# A helical minibinder against a CheY-like response regulator

A methionine sits in the middle of this site, on a target helix that carries nonpolar side chains between acidic ones. The target is a Rhizobium/Agrobacterium group response regulator with CheY-like receiver, AAA-type ATPase and DNA-binding domains, and the sequence may cover just one domain.

Target sequence: MNDTQIFAGIRVLIIEDEALVSMMLEEFLEQIGCRMMGTASRLDEAISKARSLPLDMALLDVNLAGEASFPVAEILTARDIPFIFVTGYGPLGLPADMRHIPVLAKPFQMAQLVDAMRMAAY

Starting 80-residue binder: SLEELRKLQRQLAETKEARATFKVFLKQFDQIAADDKGTEKYELKKRRRDELKRLYKKRDPEFTQEIVDLKRQIAEAKAQ

A model of the two together, with the target as the first chain:
Amino acid sequence: MNDTQIFAGIRVLIIEDEALVSMMLEEFLEQIGCRMMGTASRLDEAISKARSLPLDMALLDVNLAGEASFPVAEILTARDIPFIFVTGYGPLGLPADMRHIPVLAKPFQMAQLVDAMRMAAY
Amino acid sequence: SLEELRKLQRQLAETKEARATFKVFLKQFDQIAADDKGTEKYELKKRRRDELKRLYKKRDPEFTQEIVDLKRQIAEAKAQ
């Protein structure tokens, strides 16, 4: 029995600037049954994909190659697409209206990712 | 300048974090692959894991060099 069955077939976007980390996340999400709709490593690419792709959920790095990813978060919110923030070392600086969004600090265990996704979806 | 130093320190932390994150994820894939031993699913997972290990081996010296370079630049910025 797999407690990740609620994610089977969900359409996910990964927004992460380190290619190998993004590839590992993509592989894990595919293993739990998600449908990968794309990845983005730059802010302009992330904005374009967040606007245009059919999505059920996104994983969004707070700091994308030195730029805050909050414009992407605003797009996802306006589309009613749940997402989680993924963050590295350093201060978060989340706007007040985004502090309820689950945050996952890198590095993390894959079980923590599943828990954060469950919180974002429900 | 102080702003340049803060930018370099952030870049260093981000680089170290990316390296650490990949190592943690790669270890978890080793554990997952072992669970399906003897199946076609196991062989597919093993090939994907081996490919990711190969890519990490290529990337790891780049992480090392980036960290060395950033540490040097930080030291230079502090001396100004």

All structures and binding effects here are computed, not measured. Each variant is built on the best design so far, the incumbent, and compared with it. Residues belong to the binder unless marked as the target's.

## A18S and K45Q

Applied to the starting design, A18S with K45Q is predicted to be roughly binding-neutral. On helix 1, serine meets target E18 just as alanine does. On helix 2, Q45 leans more firmly on target Q31. R48 gains a salt bridge to target E30 while E17 loses one to target K106, possibly an even trade. Neither mutation is kept.

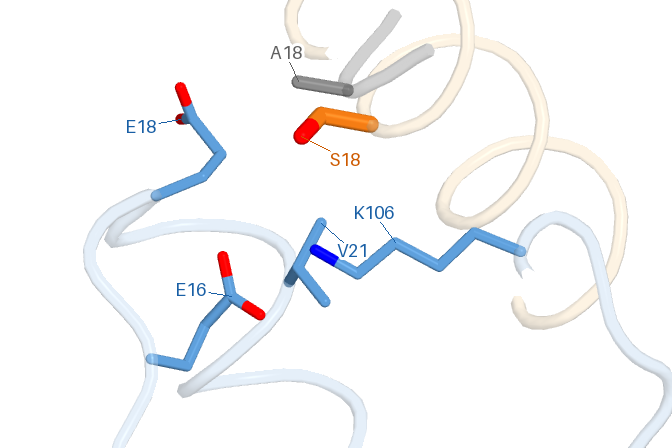
A18S near target E18, V21 and K106, with the old side chain gray, the new one orange and target residues blue. In every panel, a dashed line is a polar contact in that particular model; the text goes by what most predictions agree on, which may be fewer bonds.

## R10K, A20L and F25Y

With R10K, A20L and F25Y, predicted binding is diminished. In the incumbent's first helix, R10 and A20 only graze the target, whereas F25 nestles among target V21, M24, L25, F108 and M110. A hydroxyl may suit that nonpolar patch poorly, but the variant cannot be placed reliably, so the cause stays open.

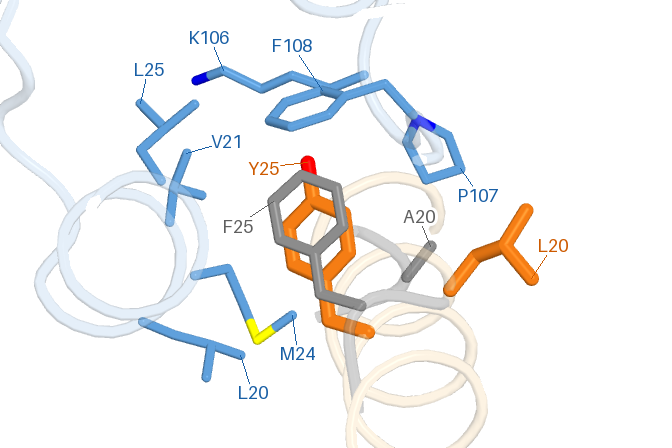
F25Y and A20L with target V21, M24, L25, P107 and F108.

## T21D

Adding T21D should make binding weaker. T21, on helix 1, lies against target V21 and K106. Although aspartate might pair with the lysine, no dependable pose emerges. Burying a charge beside the valine plausibly costs too much.

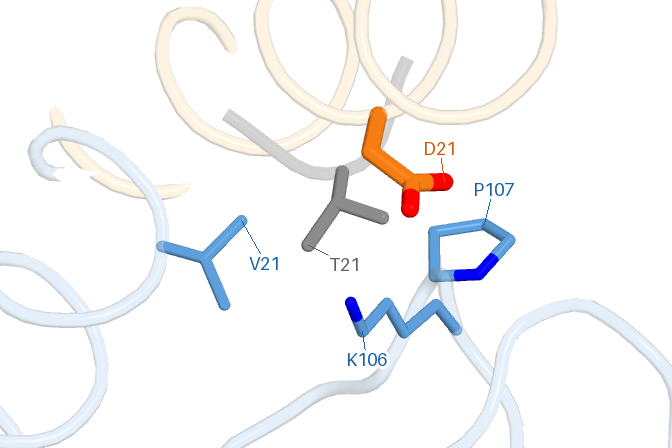
T21D with target V21, K106 and P107.

## L52F

The thing to know about L52F is that it greatly strengthens the modelled interaction. On helix 2, leucine contacts target M23 and M24, while phenylalanine covers target L20 and M23. The binder shifts, bringing F25 onto target P107 and breaking E14's hydrogen bond to target N63. The broad ring probably fits this nonpolar surface better. L52F is carried forward.

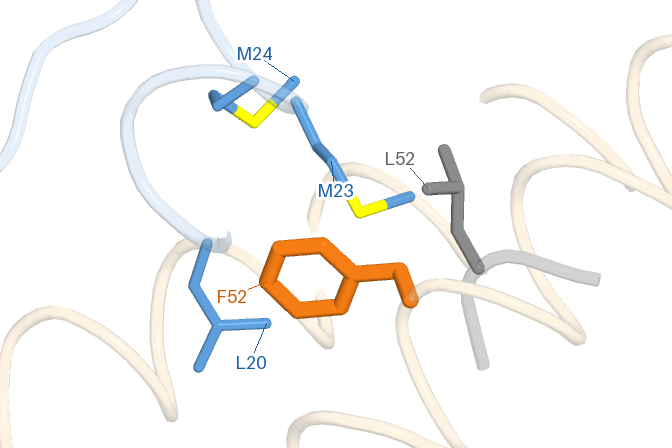
L52F with target L20, M23 and M24.

## F25I and L55M

Versus the incumbent, F25I with L55M is predicted to bind far worse. F25 spans target V21, M24, P107 and F108, while L55, on helix 2, only brushes target L20 and M23. Losing the ring seems the likelier cause, though there is no trustworthy pose to check.

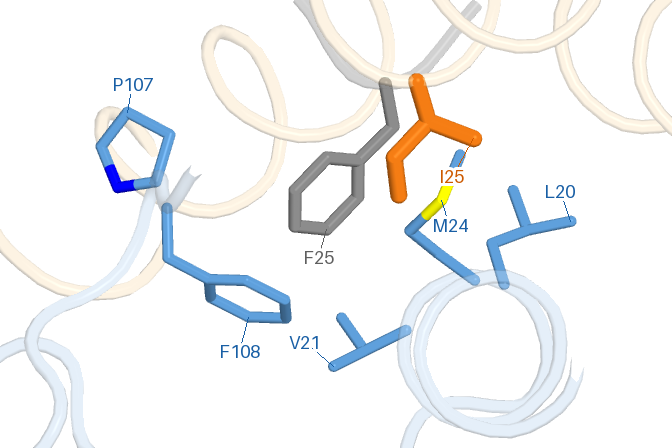
F25I with target V21, M24, P107 and F108.

## E17S, F22I and L55V

Applied together, E17S, F22I and L55V favor binding in the prediction. As the binder resettles, position 17 on helix 1 moves from target Y89 to target G88 and K106. Position 22 keeps target L20 and V21 and exchanges target E18 for target M24, while V55 rests on target L20. Isoleucine's wholly nonpolar partners may help, but no mutation is isolated. All three join the incumbent.

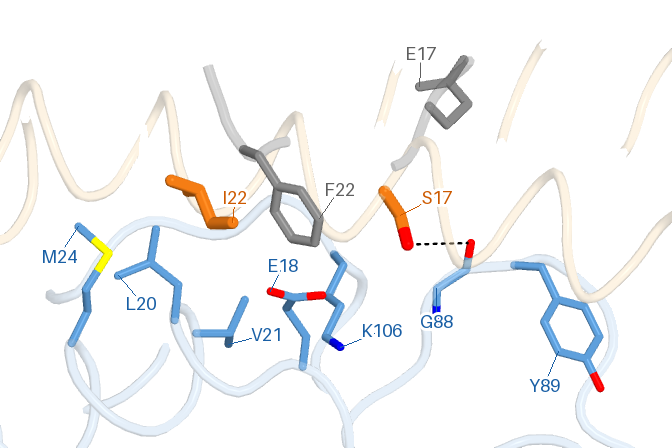
F22I and E17S with target L20, V21, M24, G88, Y89 and K106.

## A13S, E14Q and I22M

With A13S, E14Q and I22M, computed binding is sharply diminished. On helix 1, position 13 loosens its hold on target Y89, and position 14 leaves target N63 to skim that same tyrosine. M22 reaches target E18 instead of target M24 as the pose moves. Weaker loop contact and altered nonpolar packing could both contribute.

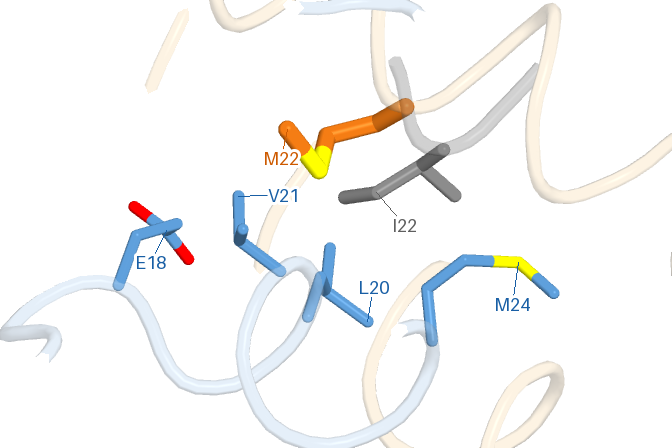
I22M with target E18, L20, V21 and M24.

## D30K

Adding D30K should make binding much weaker. Neither side chain at this helix 1 position holds a lasting target contact. Elsewhere, F25 leaves target L25 and picks up target E27 and F28. The charge reversal may act indirectly, but the contacts do not explain so large a loss.

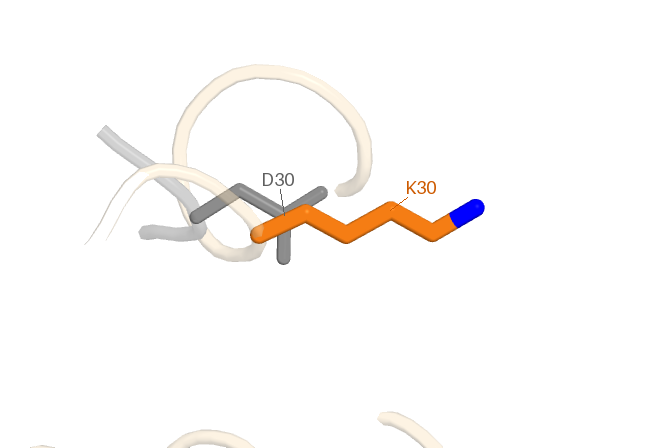
D30K, with the old binder laid onto the new pose and no target residue close enough to draw.

## F29A, K57D and T64D

The combination of F29A, K57D and T64D weakens the predicted interaction. F29, on helix 1, lies across target M24, E27, F28 and M110, and alanine gives up all of that. Positions 57 and 64, on helix 2, have no stable target partner before or after. The missing ring is the simplest explanation, though added negative charge could matter.

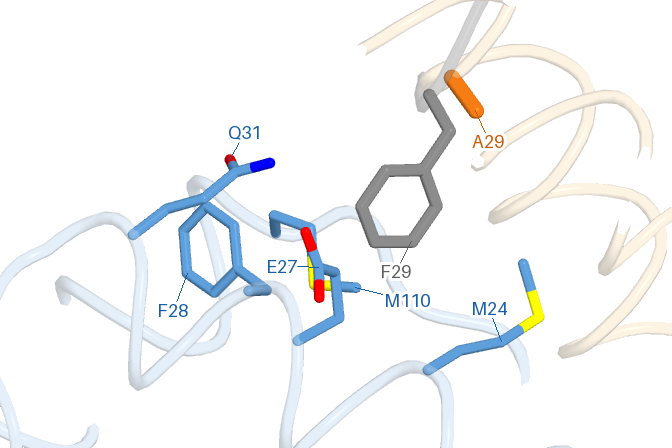
F29A with target M24, E27, F28 and M110.

## I22A and V55L

Versus the incumbent, I22A with V55L is expected to bind worse. A22 retains target L20 but loses target V21 and M24. In the shifted pose, L55 extends beyond target L20 to target A19 and M23. That wider reach apparently fails to offset the packing lost at position 22.

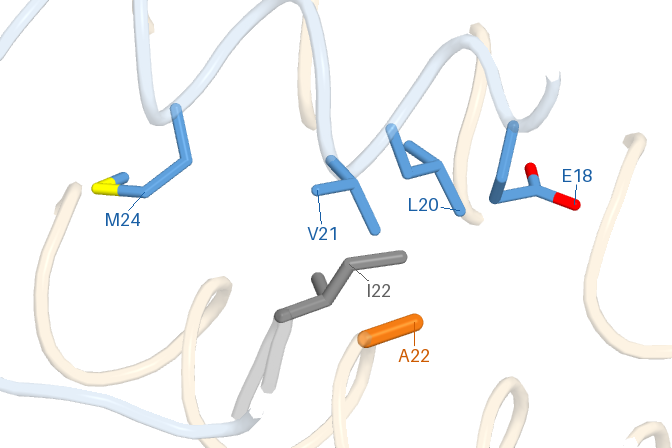
I22A with target L20, V21 and M24.

## I22Y

Applied to the incumbent, I22Y is predicted to disfavor binding. Tyrosine hydrogen-bonds to target E18 and keeps target L20, but gives up target V21 and M24 as the binder moves. Compact nonpolar packing seems worth more here than the new polar bond.

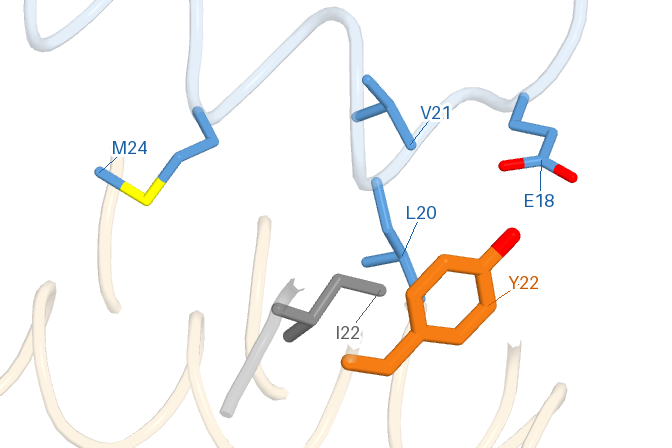
I22Y with target E18, L20, V21 and M24.

## R48V

With R48V, modelled binding is essentially preserved. Valine, on helix 2, still touches target E27 but cannot form arginine's salt bridge. That bridge appears to add little, as is common where water competes for charged groups. The incumbent keeps R48.

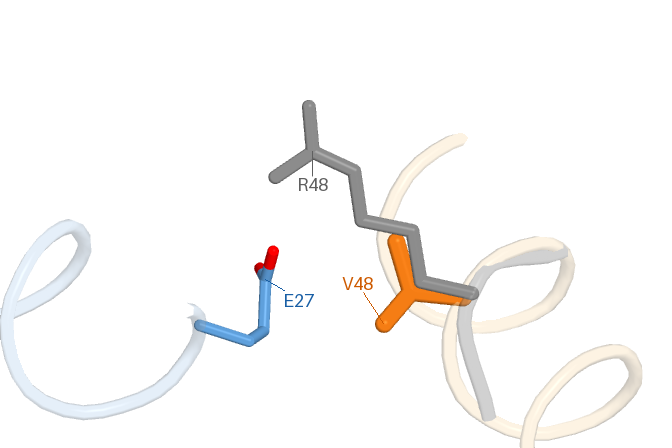
R48V with target E27.

## F25Y

Adding F25Y alone should make binding weaker. The ring keeps target M24 but leaves target L25, F108 and M110 for target E27 and F28, hydrogen-bonding to the glutamate. Satisfying the hydroxyl may draw the ring out of its nonpolar seat.

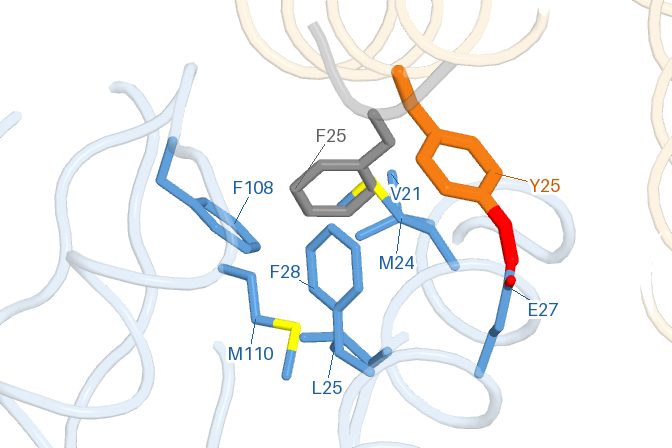
F25Y with target M24, L25, E27, F28, F108 and M110.

## R19Q and D36A

The thing to know about R19Q with D36A is that it strengthens the predicted interaction. Neither helix 1 position steadily engages the target, before or after. The pose changes: S17 gains target Y89, F25 gains target V21 and P107, and A18 loses target E18. An indirect effect through charge or helix stability is possible, but the contacts leave the cause unclear. Both mutations are carried forward.

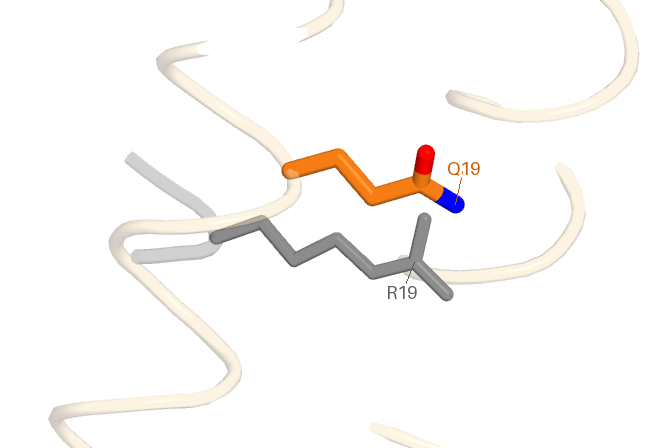
R19Q, with no target residue near enough to draw.

## E14L and F29V

Versus the incumbent, E14L with F29V binds worse in the prediction. Position 14 contacts target Y89 either way. F29 covers target M23, M24 and E27, whereas valine scarcely reaches target M24, suggesting that it is too short for this position.

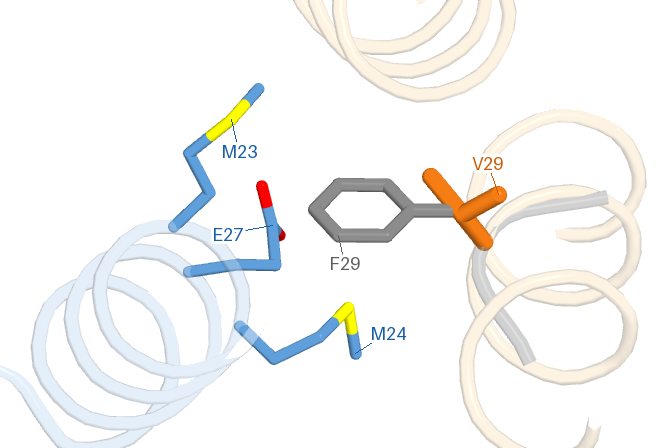
F29V with target M23, M24 and E27.

## F25Q and F29L

Applied together, F25Q and F29L are expected to disfavor binding. Q25 holds target V21 and M24 but loses the target's loop residues P107 and F108. L29 keeps target M24 and E27 but loses target M23. Both replacements cover less nonpolar surface, and either could account for the decline.

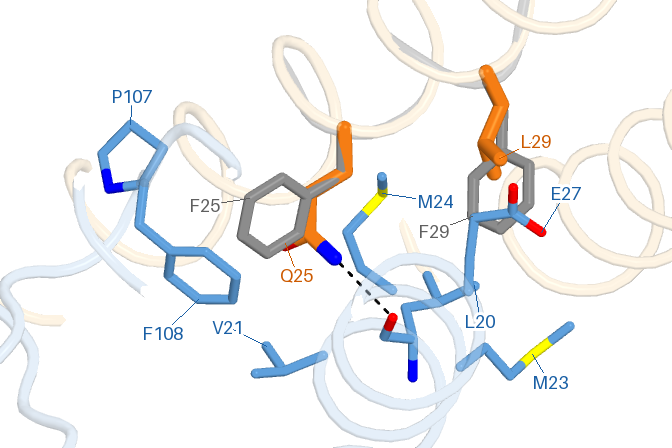
F25Q and F29L with target V21, M23, M24, E27, P107 and F108.

## The design with E17S, R19Q, F22I, D36A, L52F and L55V

The best design overall carries these six mutations. It is predicted to bind far better than the start, with a confidently modelled interface.

Final sequence: SLEELRKLQRQLAETKSAQATIKVFLKQFDQIAADAKGTEKYELKKRRRDEFKRVYKKRDPEFTQEIVDLKRQIAEAKAQ

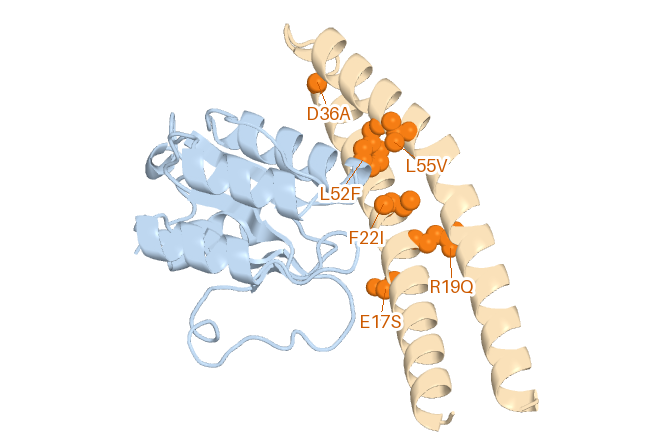
The final complex, with the target pale blue, the binder pale orange and side chains that differ from the start as orange spheres.

## What this target wants

The predictions favor nonpolar cover over target L20, V21, M23 and M24. Phenylalanine at binder position 52 gives the clearest single gain. F25 links the target helix to target P107 and F108, and F29 continues the cover toward target E27. Every variant replacing F25 or F29 fares worse, although only F25Y is tested alone. Position 22 appears to prefer compact, branched isoleucine, with valine at 55 sharing target L20.

Around this core, A13, E14 and S17 meet target Y89. R59 pairs with target E18, and K45 and R48 with target E27 and E30, though R48's bridge to target E27 looks dispensable where tested.

The predictions argue against aspartate at 21, tyrosine at 22 or 25, and lysine at 30. They favor Q19 and A36 as a pair, so positions without direct target contacts also deserve care.